Designing a minibinder against a REP-associated tyrosine transposase

The chemical problem at this site is one of mixed character. Our target, a REP-associated tyrosine transposase from Pseudoalteromonas, presents strands whose oily side chains lie among histidines, lysines and backbone polar groups, and a binder has to accommodate them all. Every structure and effect here comes from computation, and none has been confirmed by experiment.

The target sequence: MRYKRMLEAGACYFFTVNLEDRSQHLLVENIELLRRVYSKVAKKHPIKTIAIVIMPDHLHVIWQLPKGDNNYAMRRRLIKSGFSRELPATEFCNKSRIAKGERGIWQPVIGSIKLEMKKT

The starting binder, 84 residues long: DEDDDDDDFDEIIEDVFEKAFDLMKKLDKDKEVDAAYKMMKGFLKILEDSDDDEDIRRAIRILVKILKRLAKLSKNYTVFVIHF

The two are predicted to dock like this:
Amino acid sequence: MRYKRMLEAGACYFFTVNLEDRSQHLLVENIELLRRVYSKVAKKHPIKTIAIVIMPDHLHVIWQLPKGDNNYAMRRRLIKSGFSRELPATEFCNKSRIAKGERGIWQPVIGSIKLEMKKT
Amino acid sequence: DEDDDDDDFDEIIEDVFEKAFDLMKKLDKDKEVDAAYKMMKGFLKILEDSDDDEDIRRAIRILVKILKRLAKLSKNYTVFVIHF
């Protein structure tokens, strides 16, 4: 992460994001794009990445956000949409992005697990 | 208080998970990946209702260990970032 220290640490969030088509390897094939989009979002909306594992068709992540900031969903959405928008055009991707935004690339995300640490 | 039962509980939990990971290493890779996912899902299910700060801290430590193992099992390009 670009920041050397978060201002004041808040809650942790664990979630998984899956590609809609689990046979595709888009995350690894486009890892440089994913990294650039991730960095842009994290710079504008601070994220402390506790752990992230990027598999070809899904990722797992544990984030810690600043105290008082619970907006992990916005950060996740910006990363997903930024990645989807810049993927190389394919027949499948183009139709999905036009009609449903990111829906054709990613499975719906229902929520996350909030891991709130009240003491250091 | 250093002699809190929570400290002993942490050591017991870590020992159990380390032994489980050692057993997983004896599986073939496909079965080891499946075991890692099942372990992650089971652990998260236990913690869904927890209010205890130490349970949350344990959850983060265990999840990181599971994610490290999943990253090692991947044959494709995988990015793993530990807390910094």

This binder meets the target with its second and third helices and a short strand. Mutations always belong to the binder, and each round is compared with the incumbent, the best design so far.

1. For this binder, glutamate in place of Asp53, methionine in place of Ala71 and valine in place of Phe80 are predicted to hinder binding. Asp53 hydrogen-bonds to the target's backbone at Lys118 and Lys119, Phe80 rests on its Val53, and Ala71 grazes its Val53 and Met55. The variant has no reliable placement, so we cannot assign blame.

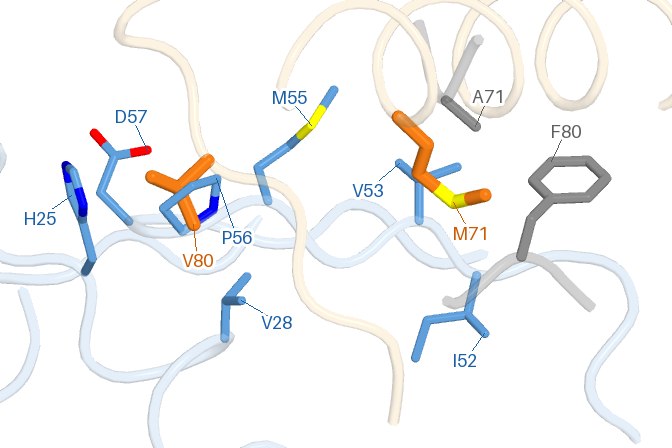
Valine in place of Phe80 and methionine in place of Ala71, overlaid on the earlier pose near target Val53 and Met55, with old side chains gray, new ones orange and target residues blue. Here and below, any dashes link polar atoms that lie close in one sampled model; some don't hold up in repeat predictions, and the text doesn't count them.

2. With glutamine in place of Asp53, tryptophan in place of Val64 and tyrosine in place of Leu67, the binder is expected to bind worse. Again no dependable pose emerges. Leu67 sits against the target's Val53, His60 and Ile62, with Val64 nearby, and two large rings may overcrowd that patch.

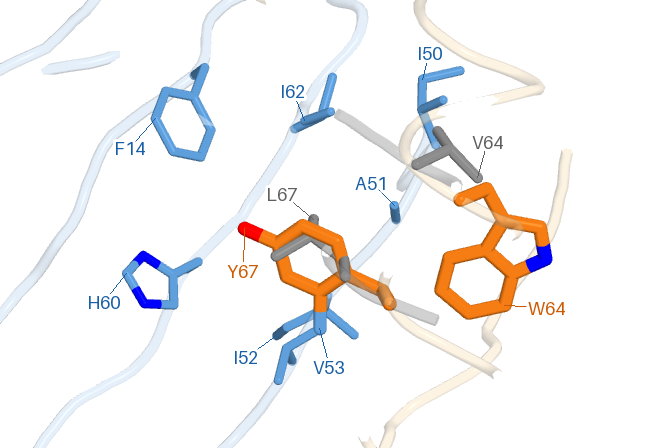
Tyrosine in place of Leu67 and tryptophan in place of Val64, near target Val53, His60 and Ile62.

3. Under glutamate in place of Tyr37, serine in place of Phe80 and glutamate in place of Ile82, predicted affinity goes up. On helix 2, tyrosine hydrogen-bonds to the target's His58 and leans on His60, whereas glutamate bonds to both, plausibly because a carboxylate accepts hydrogen bonds so well. Ser80 and Glu82 make little contact, while the binder's Phe84 finds new packing. All three mutations carry forward.

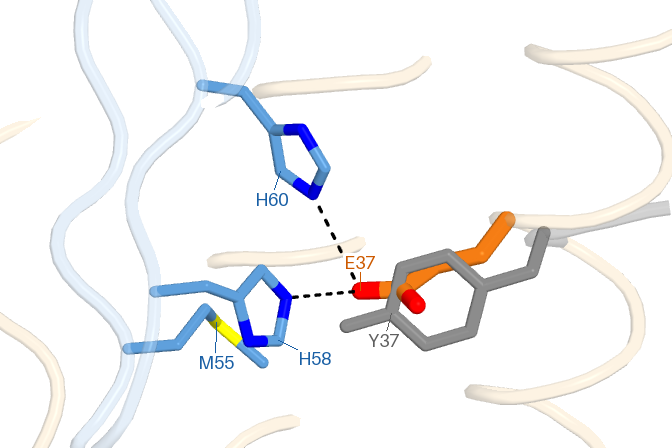
Glutamate in place of Tyr37, beside target His58 and His60.

4. As a variant of the incumbent, the design with lysine in place of Asp51, isoleucine in place of Val64 and phenylalanine in place of Leu67 is a stronger predicted binder. On helix 3, Phe67 keeps leucine's partners and adds the target's Phe14, Ile52 and Val61, suggesting that its ring fills the hydrophobic patch better. Ile64 reaches target Tyr3, and Lys51 brushes target Glu116. We keep all three.

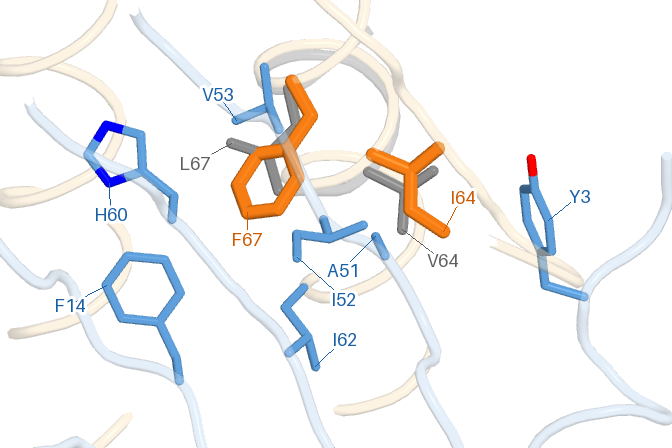
Phenylalanine in place of Leu67 and isoleucine in place of Val64, among target Tyr3, Phe14, Val53 and Ile62.

5. For this binder, proline in place of Arg61, methionine in place of Leu70 and aspartate in place of Glu82 hinder modelled binding. Positions 61 and 82 let go of the target's Tyr3 and Met1, respectively, and Met70 trades its Val53 for His60. Proline, lacking a backbone NH, may also disturb helix 3.

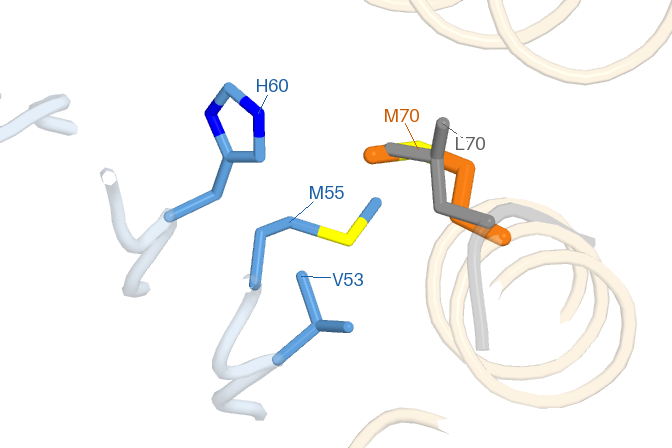
Methionine in place of Leu70, near target Val53, Met55 and His60.

6. With tryptophan in place of Leu44, asparagine in place of Phe67 and isoleucine in place of Val79, we expect much worse binding. No convincing complex is found. Asparagine probably cannot replace phenylalanine's broad nonpolar contact, and tryptophan may be too big where Leu44 meets the target's Phe14 and Ile113.

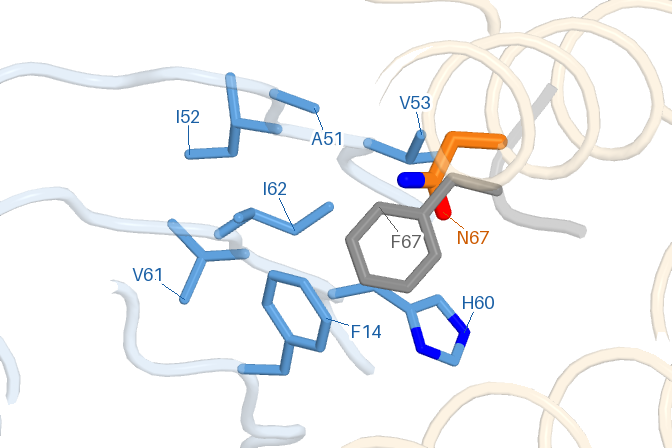
Asparagine in place of Phe67, near target Phe14, Val53 and Ile62.

7. Under leucine in place of Asp6, asparagine in place of Met40 and threonine in place of Ile64, computed affinity falls sharply. The pose becomes uncertain. Asp6 has no lasting contact, but Met40 covers the target's Phe14 and His60, and Ile64 touches its Tyr3. Making both of these polar is the likelier cause.

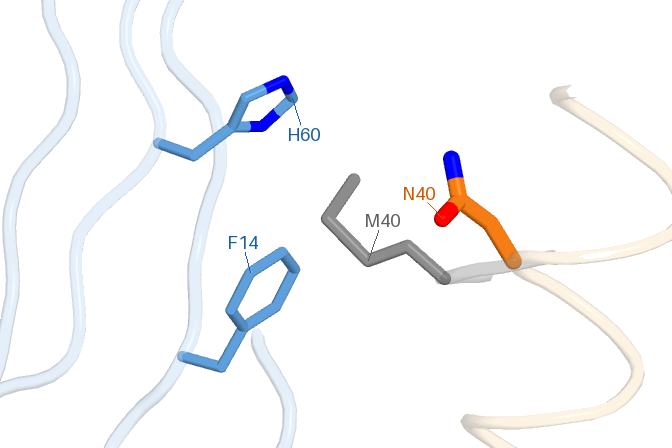
Asparagine in place of Met40, overlaid on the earlier pose beside target Phe14 and His60.

8. The variant with alanine in place of Leu47, asparagine in place of Asp53 and glycine in place of Lys75 is predicted to bind more strongly than the incumbent. Ala47 settles against the target's Leu115, which leucine only skims. Asn53 preserves the hydrogen bond to the target's Lys118 backbone, and Gly75, like the lysine, has no steady partner. These small shifts leave the gain largely unexplained, and the set carries forward.

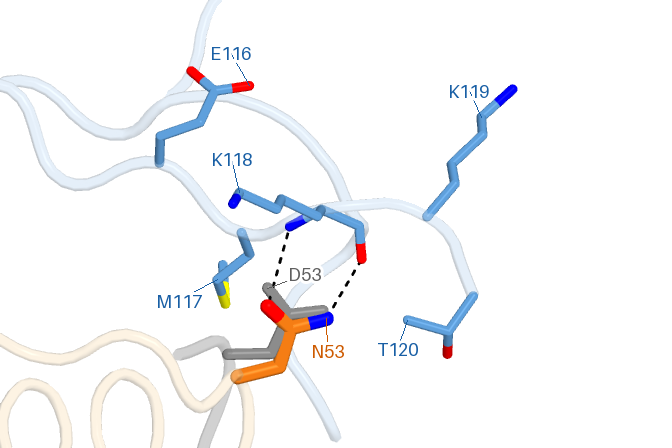
Asparagine in place of Asp53, beside target Met117 and Lys118.

9. For this binder, valine in place of Leu44, glycine in place of Glu48 and valine in place of Arg57 are roughly binding-neutral in prediction. Val44 retains the target's Phe14 and Ile113, while Gly48 loosens contact with Ile113. Val57 exchanges a hydrogen bond to the target's Leu7 backbone for packing on Tyr3 and Lys4. Gains and losses may cancel, and the incumbent stays.

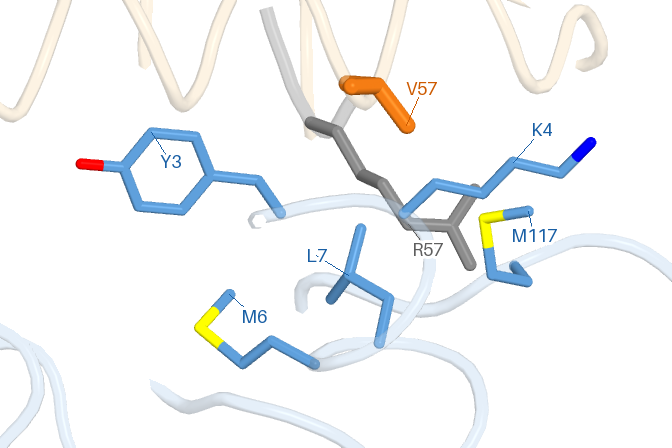
Valine in place of Arg57, near target Tyr3, Lys4 and Leu7.

10. With glutamine in place of Met40, asparagine in place of Ile64 and phenylalanine in place of Tyr77, the binder is expected to bind far worse. It finds no trustworthy pose. Tyr77, which lies on the target's Val28 and Ile54, loses only a hydroxyl. As in round 7, positions 40 and 64 turn polar together, so we suspect them without being able to separate them.

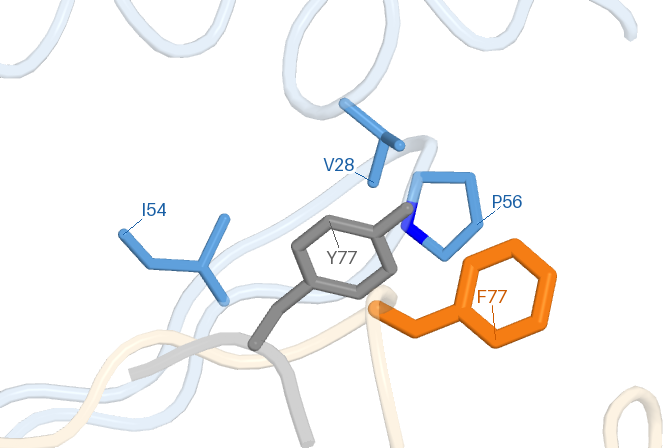
Phenylalanine in place of Tyr77, near target Val28 and Ile54.

11. Under valine in place of Leu44, valine in place of Asp55 and isoleucine in place of Leu63, predicted affinity rises. Val44 still meets the target's Phe14 and Ile113, Ile63 still meets its Ile62, and position 55 remains without a stable contact. The contacts do not explain the improvement, but all three mutations join the incumbent.

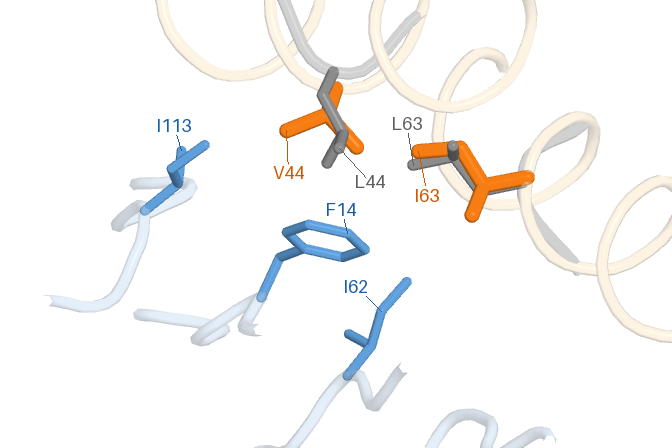
Valine in place of Leu44 and isoleucine in place of Leu63, with target Phe14, Ile62 and Ile113.

12. The variant with tryptophan in place of Asn53, lysine in place of Thr78 and threonine in place of Val81 is a weaker predicted binder. Trp53 lies on the target's Leu7, abandoning Met117 and the hydrogen bond to the Lys118 backbone, which may be the costly loss. Positions 78 and 81 make only faint contact beforehand and gain nothing.

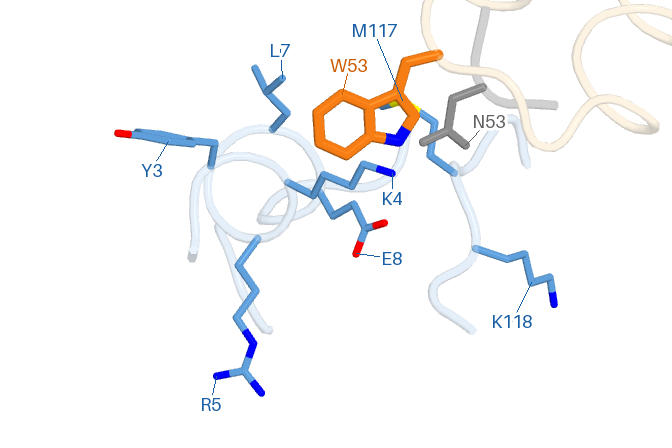
Tryptophan in place of Asn53, near target Leu7, Met117 and Lys118.

13. For this binder, glycine in place of Glu48, valine in place of Arg57 and glycine in place of Asn76 are predicted to help binding. Val57 touches the target's Tyr3 and Met117, where arginine spans Lys4, Leu7 and Met117. Gly48 again eases off target Ile113, Gly76 approaches target Val28 and Ile54, and the binder's Tyr77 gains target Ile31. The first two mutations belonged to round 9's neutral set, so Gly76 may matter, though the background has also changed. All three are retained.

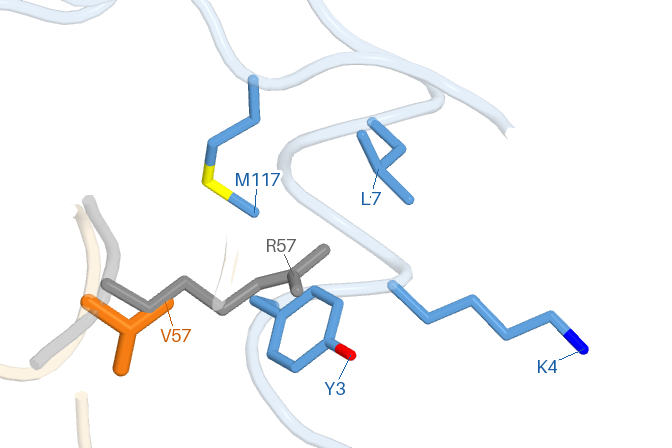
Valine in place of Arg57, near target Tyr3, Leu7 and Met117.

14. With threonine in place of Glu54, tyrosine in place of Leu70 and valine in place of Gly76, expected binding is much worse. Thr54 loses the target's Tyr3, while Val76 meets its Val28. Tyr70 spreads from target Met55 onto Val53 and His60, and the binder's Glu37 loses its bond to His58. The larger ring may be crowding the histidine site.

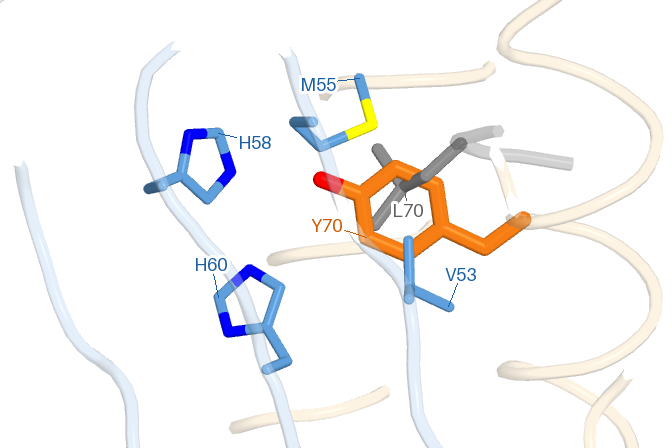
Tyrosine in place of Leu70, near target Met55, His58 and His60.

15. Under arginine in place of Ile63, glutamine in place of Tyr77 and tryptophan in place of Phe84, modelled affinity drops steeply. No pose is credible. Arginine brings charge to a contact with the target's Ile62, glutamine removes the ring covering its Val28, Ile31 and Ile54, and tryptophan adds bulk by its Met6 and Ile50. Any of these could be responsible.

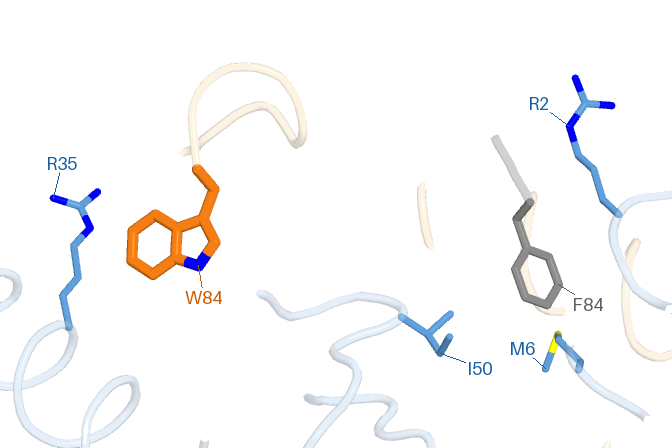
Tryptophan in place of Phe84, overlaid on the earlier pose near target Met6 and Ile50.

16. The variant with isoleucine in place of Glu37, tryptophan in place of Asn53 and tyrosine in place of Ile56 is a far weaker predicted binder. Ile37 cannot hydrogen-bond to the target's histidines, and Trp53 again forfeits the Lys118 backbone. Both new rings touch more of the target, and Tyr56 bonds to its Leu115 backbone, but the binder shifts position. Added contact apparently fails to repay the lost polar anchors.

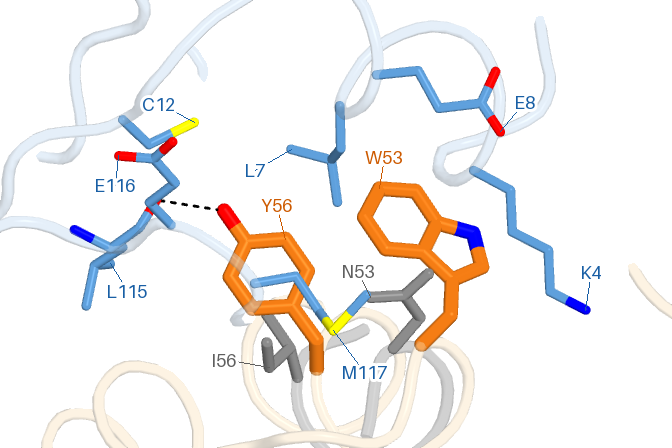
Tryptophan in place of Asn53 and tyrosine in place of Ile56, near target Leu7, Leu115 and Met117.

17. For this binder, alanine in place of Val44, methionine in place of Phe67 and phenylalanine in place of Leu70 severely hinder predicted binding. Ala44 no longer reaches the target's Ile113, and Met67 leaves its Ile52 and Val53 for Phe14, Val61 and Ile62. Phe70 extends onto target Val53 and His60. The pose moves, perhaps because bulk is redistributed across a closely fitted surface.

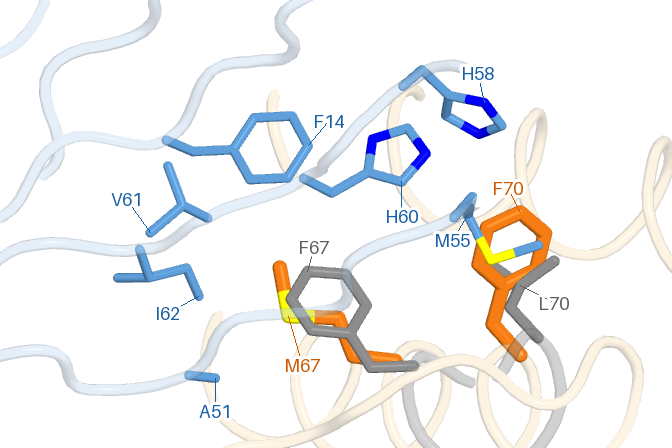
Methionine in place of Phe67 and phenylalanine in place of Leu70, near target Phe14, Met55 and His60.

The best design overall comes from round 13. It has a confidently modelled interface and is predicted to bind far better than the start.

Its sequence: DEDDDDDDFDEIIEDVFEKAFDLMKKLDKDKEVDAAEKMMKGFVKIAGDSKDNEVIVRAIRIIIKIFKRLAKLSGGYTVSVEHF

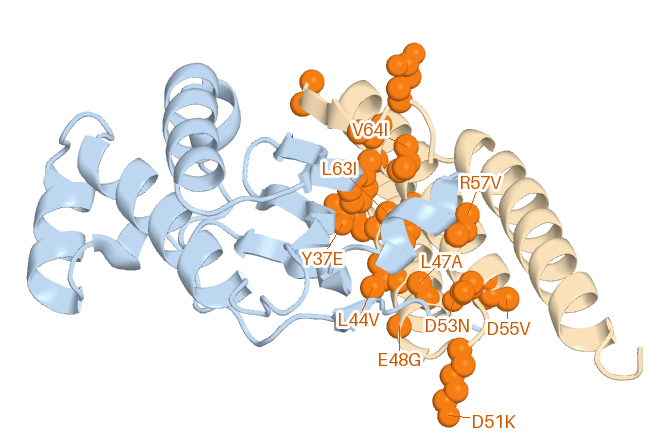
The final complex, with the target pale blue, the binder pale orange and side chains that differ from the start as orange spheres.

So what does this target want? Our mutations always came in groups, which makes single-residue lessons inferences. The predictions favor a fitted hydrophobic center: Phe67 over the target's Ala51, Ile52, Val53 and His60, Met40 and a medium aliphatic residue at 44 against its Phe14, aliphatic residues at 60, 63 and 64 along its strands, and Leu70 on its Met55.

Around that center, they favor Glu37 bonding to the target's two histidines, a compact Asn53 bonding to its Lys118 backbone, and a small Ala47 by its Leu115. Tyr77 covers the target's hydrophobic Val28, Ile31 and Ile54, while binder residues 77, 79 and 81 pair backbone to backbone with target Ile54, Ile52 and Ile50.

They disfavor sets that make positions 40, 63, 64 or 67 polar, put tryptophan at 44, 53 or 64, shrink 44 to alanine, or replace Leu70 with something longer or aromatic. In these models, touching more of the target is no substitute for fitting it.